# Reshaping a nanobody against a UPF0235 protein

The N-terminal methionine is the landmark of this site on the target, UPF0235 protein EPN97_10845 from Alphaproteobacteria. The site also takes in lysine-bearing strands and an alanine-rich helix face. All structures and binding effects here are computed, not measured.

Target sequence: MPFKIHKQGVTVNVRLTPGARHDGIAGVVDAGDGKKALKISVRSPPEDGKANKELLALLAQEWGLPKSAFSLLSGDTNRQKVVLVAGDGQALFAQLAAWSASLD

Starting nanobody: QVQLVESGGGSVQAGGSLRLSCAASGVTVSTVDMGWFRQAPGKQREFVAAIDSEDGSTYYADSVKGRFTITRDNAKNTMYLQMDSLKPEDTAVYYCNALVPGPSGRLRSYWGQGTQVTVSS

The predicted pose of the binder on its target:
């Protein structure tokens, strides 16, 4: 799964495509080395953190969570990113696991 | 083709135990993320438990943690859910799930048919 429980909430592995024609969540993909990631496209270019900002906003909207809960743990300049969703880790994991299972 | 078949559901009194099985074919259970979900009448399907294929980590919903145990038997290509200290609130149809790579490199959810668990007080 692209989600792991973290001390402060849940981490989400993301493979980001900036500068796309359309924003959206394309599903869960194999990110190599046995890891899973959400494949996500955003319209914003990668420069000046614009794609990162759009990524966090898109996830907050998709999951109905406040933007203030979202931050980057890693991958500021990398398409392979780790997003932290702050909150109750067990509750968040259960929500996101159910959401990802419905993505077909 | 991937198929998942649940079994082991039934009726039990509160405090009792059941073990659910998910027999897989067309996929090797050790290579994919697998989990259990449940759906009570009139409610949305909810997460119960999962095993991560990368490191074997297990995850549980708060409502079942300490009472349920997810395991797999690679030789039998089967995933299990041991359910102890059952409560009426655990009454639901239980589904196994596997996240399997498709042709495009995207992972797809596969579901079993479901098995009914009924817990009476």
């Amino acid at each position: 799964m692209p989600f792991k429980i973290h001390k402060q909430g849940v981490t989400v592995n993301v493979r980001l495509t900036p500068g796309a024609r359309h924003d959206g969540i394309a599903g869960v993909v194999d990110a190599g080395d046995g890891k899973k990631a959400l494949k996500i496209s955003v319209r914003s270019p990668p420069e000046d953190g614009k794609a990162n900002k759009e990524l966090l906003a898109l996830l907050a909207q998709e999951w109905g969570l406040p933007k203030s809960a979202f931050s980057l743990l890693s991958g500021d300049t990398n398409r392979q990113k780790v997003v932290l969703v702050a909150g109750d880790g067990q509750a968040l994991f259960a929500q996101l696991a159910a959401w990802s299972a419905s993505l077909d | 083709q991937v198929q998942l078949v649940e079994s082991g559901g039934g009726s039990v009194q509160a405090g009792g135990s059941l073990r659910l099985s998910c027999a897989a074919s067309g996929v090797t259970v050790s290579t994919v993320d697998m989990g259990w979900f449940r759906q009570a009448p009139g409610k949305q399907r909810e997460f119960v438990a999962a095993i991560d294929s990368e490191d074997g980590s297990t995850y549980y919903a708060d409502s079942v943690k300490g009472r349920f145990t997810i395991t797999r038997d690679n030789a039998k290509n089967t995933m299990y859910l041991q359910m102890d200290s059952l409560k009426p609130e655990d009454t639901a149809v239980y589904y196994c799930n596997a996240l399997v790579p498709g042709p495009s490199g995207r992972l797809r959810s596969y579901w079993g048919q479901g098995t009914q668990v009924t817990v009476s007080s």

Numbering runs sequentially along each chain, with no antibody scheme applied. The binder's CDR1 and CDR2 surround target Met1, CDR3 pairs with the backbone of target Val28, and framework Phe37, Phe47 and Trp111 cover the helix. Each round modifies the current lead, initially this design.

## Round 1: Arg106Phe

Arg106 in the binder's CDR3 rests on target Ala26 and hydrogen-bonds to its backbone. Arg106Phe gives what is predicted to be a far poorer binder. No reliable complex emerges, perhaps because a phenyl ring cannot supply that bond.

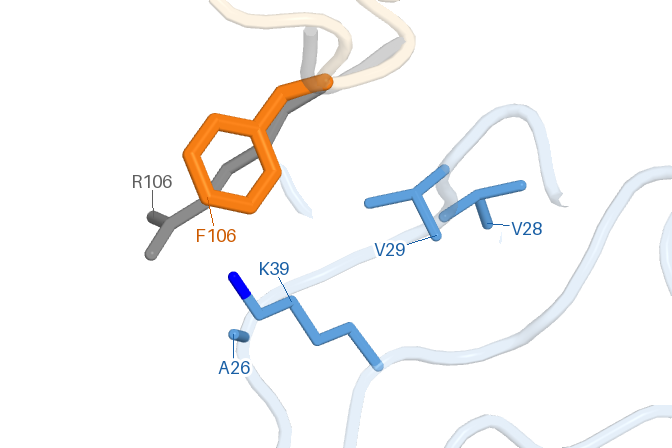
Arg106Phe overlaid on the earlier pose, old side chain gray and new orange, with target Ala26, Val28, Val29 and Lys39 in blue. Here and below, any dashes link polar atoms that lie close in one sampled model; the text goes by what most predictions agree on, which may be fewer bonds.

## Round 2: Tyr59Phe

Tyr59 in CDR2 lies against target Met1, Ile5 and Phe93. For Tyr59Phe, the prediction is a large loss of affinity. The binder's placement becomes uncertain. The hydroxyl seems to matter, though the contacts do not show why.

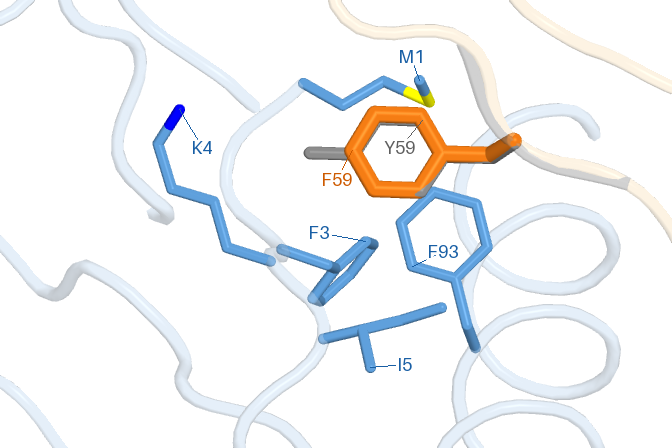
Tyr59Phe overlaid on the earlier pose, beside target Met1, Ile5 and Phe93.

## Round 3: Arg108Phe

Arg108 in CDR3 only grazes target Asp104. After Arg108Phe, the binder is expected to hold far more loosely. It finds no settled orientation, possibly because a positive charge near the aspartate is gone.

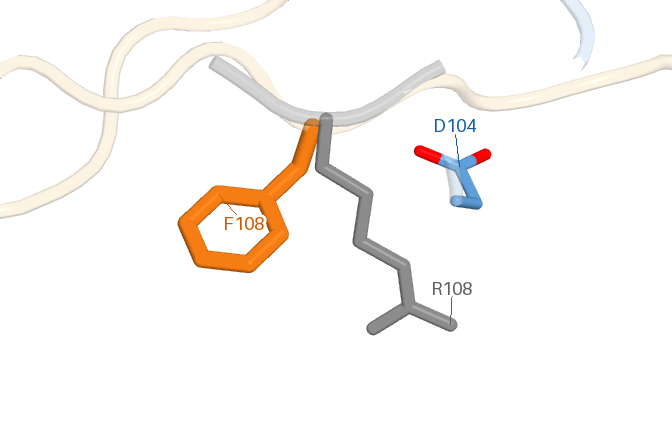
Arg108Phe overlaid on the earlier pose, near target Asp104.

## Round 4: Arg108Asn

The same arginine, at the edge of target Asp104, becomes a small amide. With Arg108Asn installed, the binder is modelled as far inferior. Docking is again uncertain, suggesting that polarity alone cannot replace a long, positive side chain.

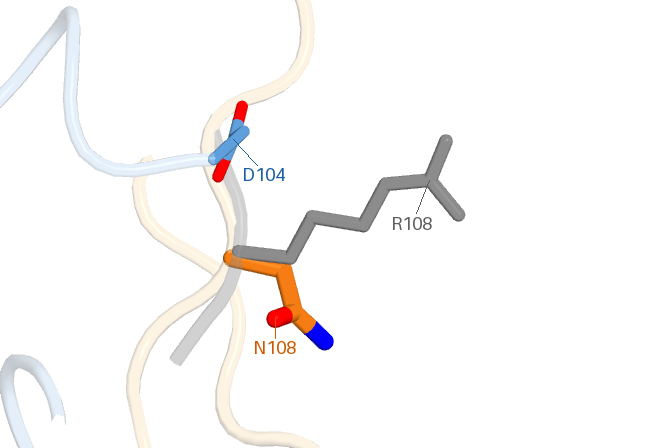
Arg108Asn overlaid on the earlier pose, near target Asp104.

## Round 5: Glu54Gln, Tyr59Leu and Arg108His

Glu54 in CDR2 forms salt bridges with target Lys4 and Lys35, binder Tyr59 covers target Met1, and binder Arg108 skims target Asp104. The variant carrying Glu54Gln, Tyr59Leu and Arg108His is dropped, with much worse predicted binding. It yields no dependable structure, and no single substitution can be blamed.

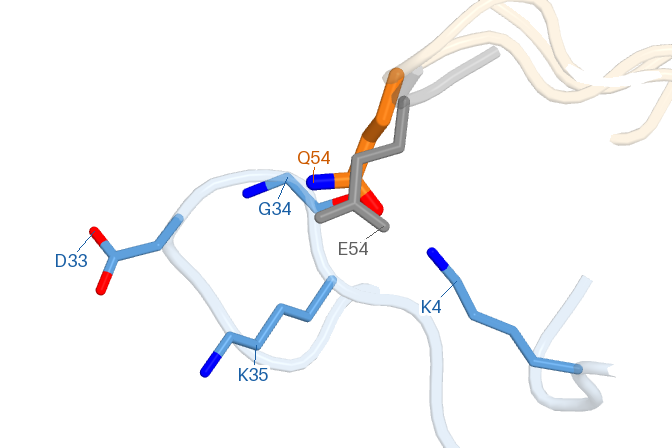
Glu54Gln with target Lys4, Asp33, Gly34 and Lys35.

## Round 6: Asp33Val

The binder's Asp33, in CDR1, touches target Met1 and hydrogen-bonds to its backbone. With Asp33Val, computed affinity falls sharply. The complex is poorly defined, plausibly because valine has no side-chain oxygen to accept the bond.

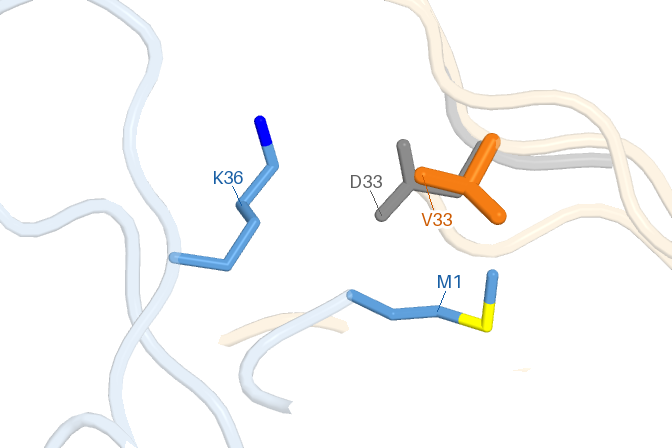
Asp33Val overlaid on the earlier pose, near target Met1 and Lys36.

## Round 7: Asp33Met

Asp33Met replaces the same partner of target Met1 with a longer, flexible hydrophobe. This is predicted to make a far poorer binder than the current lead. No clear binding mode appears, so the position probably needs polar chemistry more than greasy bulk.

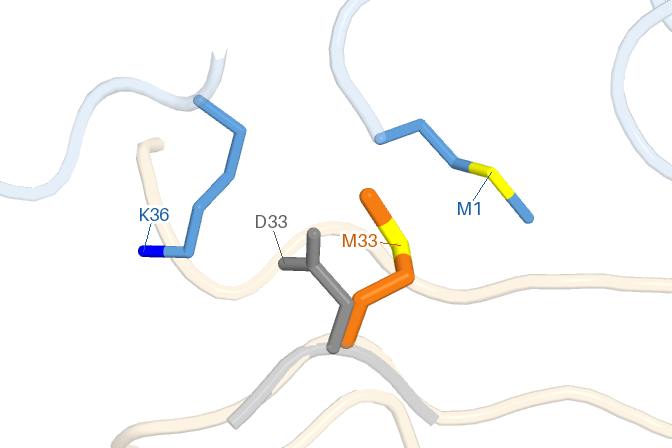
Asp33Met with target Met1 and Lys36.

## Round 8: Ala50Ser

Ala50 in CDR2 sets its methyl against target Met1. The predicted outcome of Ala50Ser is a steep loss of affinity. The binder cannot be placed with confidence. A hydroxyl may be costly to bury against methionine.

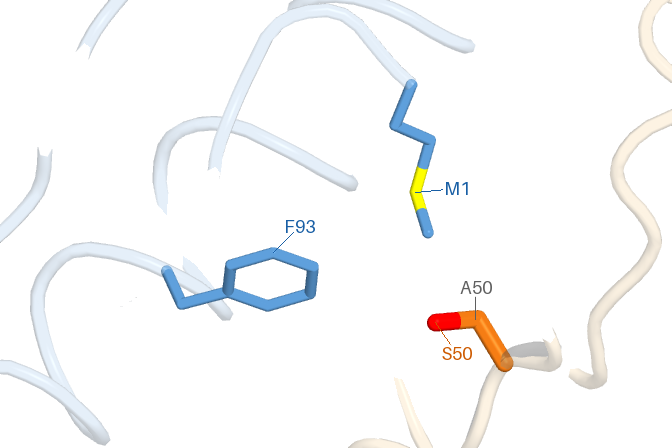
Ala50Ser overlaid on the earlier pose, beside target Met1 and Phe93.

## Round 9: Glu54Gln

Binder Glu54 pairs with target Lys4 and Lys35 and leans on Gly34. After Glu54Gln alone, the binder is expected to hold much more tightly, and it becomes the current lead.

The glutamine merely brushes target Asp33, Gly34 and Lys35, and binder Arg106 loses its packing against target Ala26. These contacts do not explain the gain. Exposed salt bridges can, however, return less than it costs to strip water from their charges.

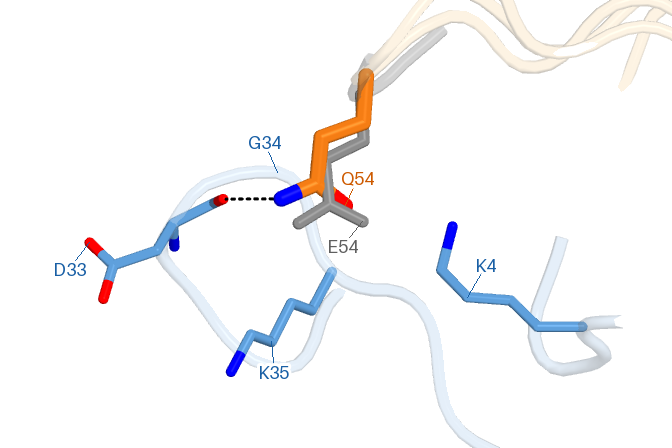
Glu54Gln with target Lys4, Asp33, Gly34 and Lys35.

## Round 10: Leu107Tyr

Leu107 in CDR3 bonds backbone to backbone with target Val28 and lies across Val28, Val29, Asp30 and Lys36. With Leu107Tyr installed, the binder is modelled as superior, and the substitution is carried forward.

Tyrosine keeps those contacts and adds a hydrogen bond to target Asp30, while binder Asp33 gains a salt bridge with target Lys36. A broad ring probably covers this strand surface better.

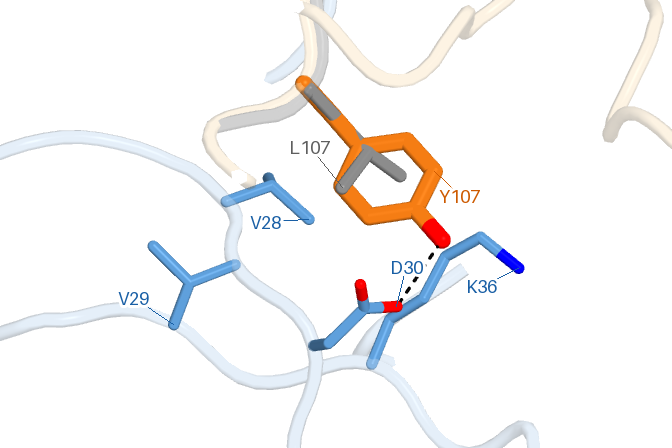
Leu107Tyr with target Val28, Val29, Asp30 and Lys36.

## Round 11: Asp33Trp, Gln54Glu and Tyr59Phe

Binder Asp33 holds target Met1 and Lys36, binder Gln54 now bonds to the backbone of target Asp33, and binder Tyr59 covers target Met1, Ile5 and Phe93. The variant with Asp33Trp, Gln54Glu and Tyr59Phe is discarded, its computed binding far worse. No trustworthy arrangement is found. Tyr59Phe was damaging alone, but its share here is unknown.

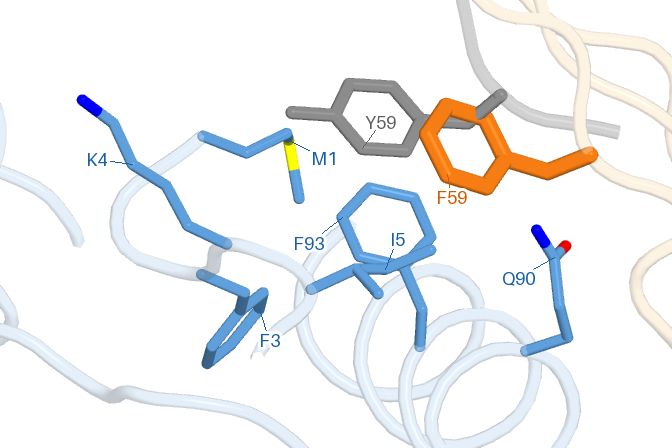
Tyr59Phe with target Met1, Ile5, Gln90 and Phe93.

## Round 12: Gln54Val

Binder Gln54 touches target Gly34 besides bonding to the neighbouring backbone. With Gln54Val, predicted affinity stays about level, so glutamine remains. Valine keeps only the Gly34 contact, and binder Ser53 picks up a hydrogen bond to target Lys36. The amide's bond looks dispensable or replaceable.

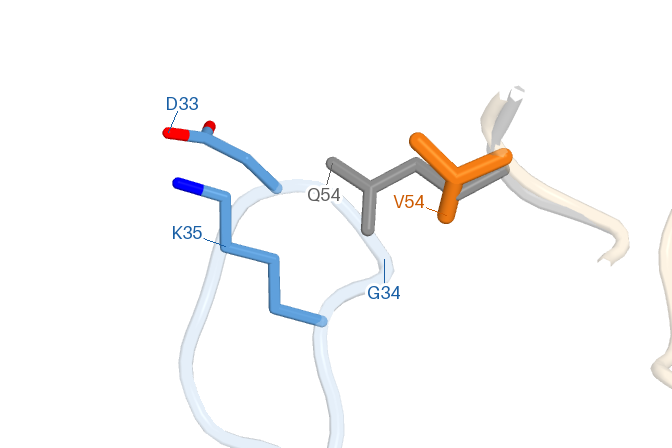
Gln54Val with target Asp33, Gly34 and Lys35.

## Round 13: Thr31Glu, Gln54Glu and Tyr107Leu

Thr31 in CDR1 has no lasting partner, binder Gln54 sits by target Gly34, and binder Tyr107 bonds to target Asp30. Together, Thr31Glu, Gln54Glu and Tyr107Leu give a far poorer predicted binder.

Glu31 stays free and Glu54 regains target Lys4 and Lys35, but the Asp30 bond and the salt bridge to target Lys36 disappear. Undoing both earlier gains probably accounts for much of the loss.

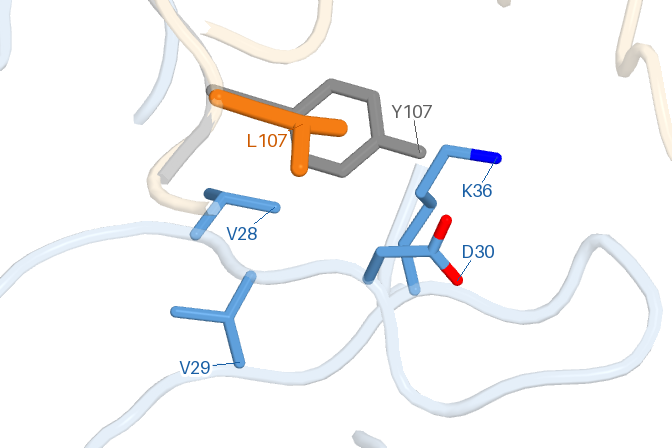
Tyr107Leu with target Val28, Val29, Asp30 and Lys36.

## Round 14: Tyr107Phe

Tyr107Phe removes the hydroxyl from the binder residue that bonds to target Asp30. The prediction is essentially no change in affinity, and tyrosine stays. Phenylalanine loses that bond but retains the packing and backbone pairing, which points to the ring as the useful feature.

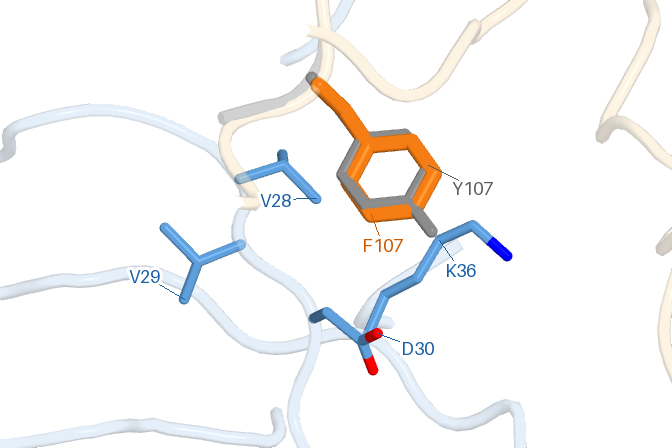
Tyr107Phe with target Val28, Val29, Asp30 and Lys36.

## Round 15: Val32Asn, Gln54Glu and Ser109Asn

Val32 in CDR1 makes no persistent contact, binder Gln54 meets target Asp33 and Gly34, and Ser109 in CDR3 just reaches target Ala101 and Asp104. After Val32Asn, Gln54Glu and Ser109Asn, the binder is expected to hold more tightly, and all three enter the current lead.

Asn109 hydrogen-bonds to the backbone of target Ser100 and rests on Ala101. Binder Glu54 bridges to target Lys4 and Lys35, binder Ser53 bonds to target Lys36, and Asn32 stays unengaged. A better grip on the helix is a plausible explanation, but no substitution is isolated.

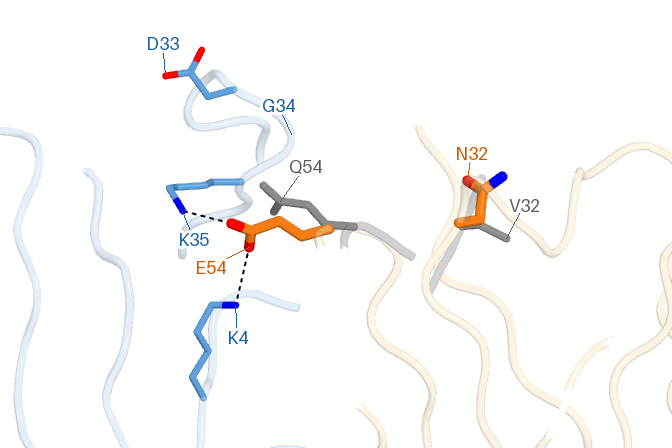
Gln54Glu and Val32Asn with target Lys4, Asp33, Gly34 and Lys35.

## Round 16: Asn109Gln

Binder Asn109, against target Ser100 and Ala101, is lengthened by a methylene. With Asn109Gln installed, the binder is modelled as far inferior. Its position becomes ill defined, suggesting that the amide must sit at just the right distance from the helix backbone.

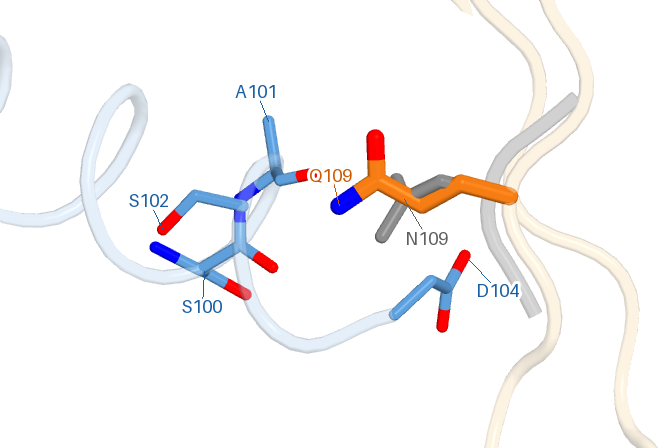
Asn109Gln overlaid on the earlier pose, near target Ser100, Ala101 and Asp104.

## Round 17: Glu54Pro

Binder Glu54 again pairs with target Lys4 and Lys35. The Glu54Pro variant is rejected, with much weaker predicted binding. No convincing complex forms. Since uncharged glutamine and valine were tolerated earlier, proline's constraint on the CDR2 backbone is a likelier cause than lost charge.

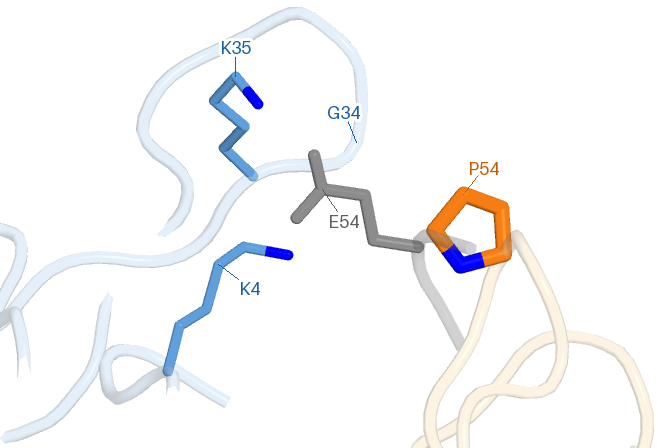
Glu54Pro overlaid on the earlier pose, near target Lys4, Gly34 and Lys35.

## Round 18: Ser57Thr, Thr58Leu and Gly102Leu

Ser57 and Thr58 in CDR2 and Gly102 in CDR3 have no regular target partners. With Ser57Thr, Thr58Leu and Gly102Leu, computed affinity hardly moves, and none is kept. The new side chains also stay clear. Binder Gly105 gains a backbone bond to target Asp30 as binder Tyr107 loses its bond there, perhaps an even trade.

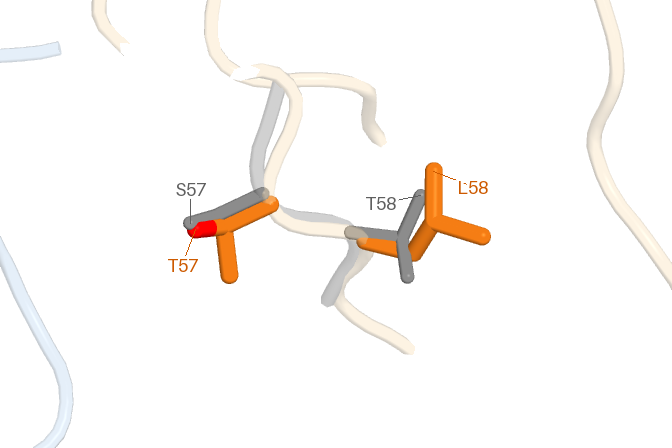
Ser57Thr and Thr58Leu, with no target residue near enough to draw.

## Round 19: Arg108Lys

In the current lead, Arg108 has no sustained target contact. Arg108Lys gives a binder predicted to be on par, so arginine stays. Lysine is equally unengaged. Set beside phenylalanine and asparagine, this hints that a long, positive side chain matters, for reasons the contacts do not reveal.

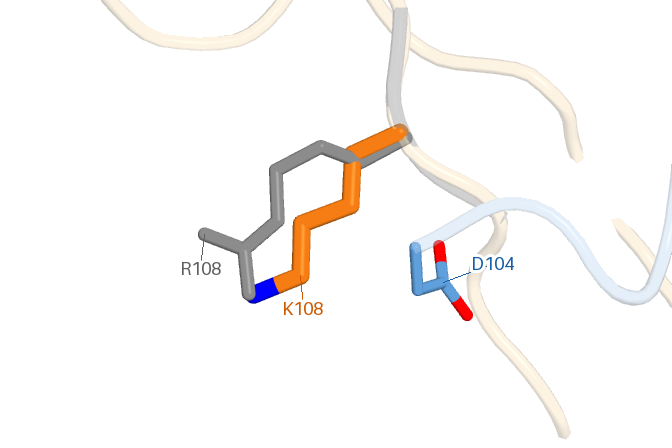
Arg108Lys near target Asp104.

## The resulting design: Val32Asn, Leu107Tyr and Ser109Asn

The best design comes from round 15 and is predicted to bind far better than the start. Position 54 has returned to its original glutamate.

Final sequence: QVQLVESGGGSVQAGGSLRLSCAASGVTVSTNDMGWFRQAPGKQREFVAAIDSEDGSTYYADSVKGRFTITRDNAKNTMYLQMDSLKPEDTAVYYCNALVPGPSGRYRNYWGQGTQVTVSS

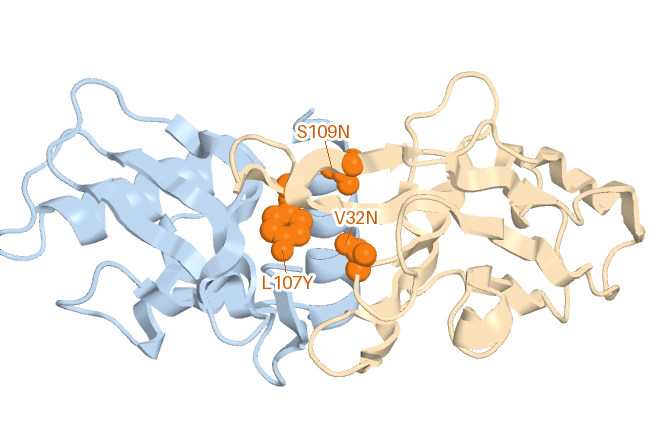
The final complex, target pale blue and binder pale orange, with side chains that differ from the start as orange spheres.

## What this target wants

Around target Met1, the predictions favor keeping binder Asp33, Ala50 and Tyr59: a carboxylate for the backbone, a small nonpolar side chain and a ring with its hydroxyl. They favor an aromatic residue at binder position 107, over the target strand from Val28 to Asp30. On the target helix, the best model combines binder Asn109 with the framework aromatics Phe37, Phe47 and Trp111, which were never varied.

Binder position 54 accepts glutamine, valine or glutamate depending on its surroundings, so its salt bridges are a poor guide to predicted affinity. In CDR3, the predictions also favor arginine at 106 and arginine or lysine at 108. They argue against hydrophobes at binder position 33, serine at 50, proline at 54, phenylalanine at 59 or 106, uncharged residues at 108 and glutamine at 109.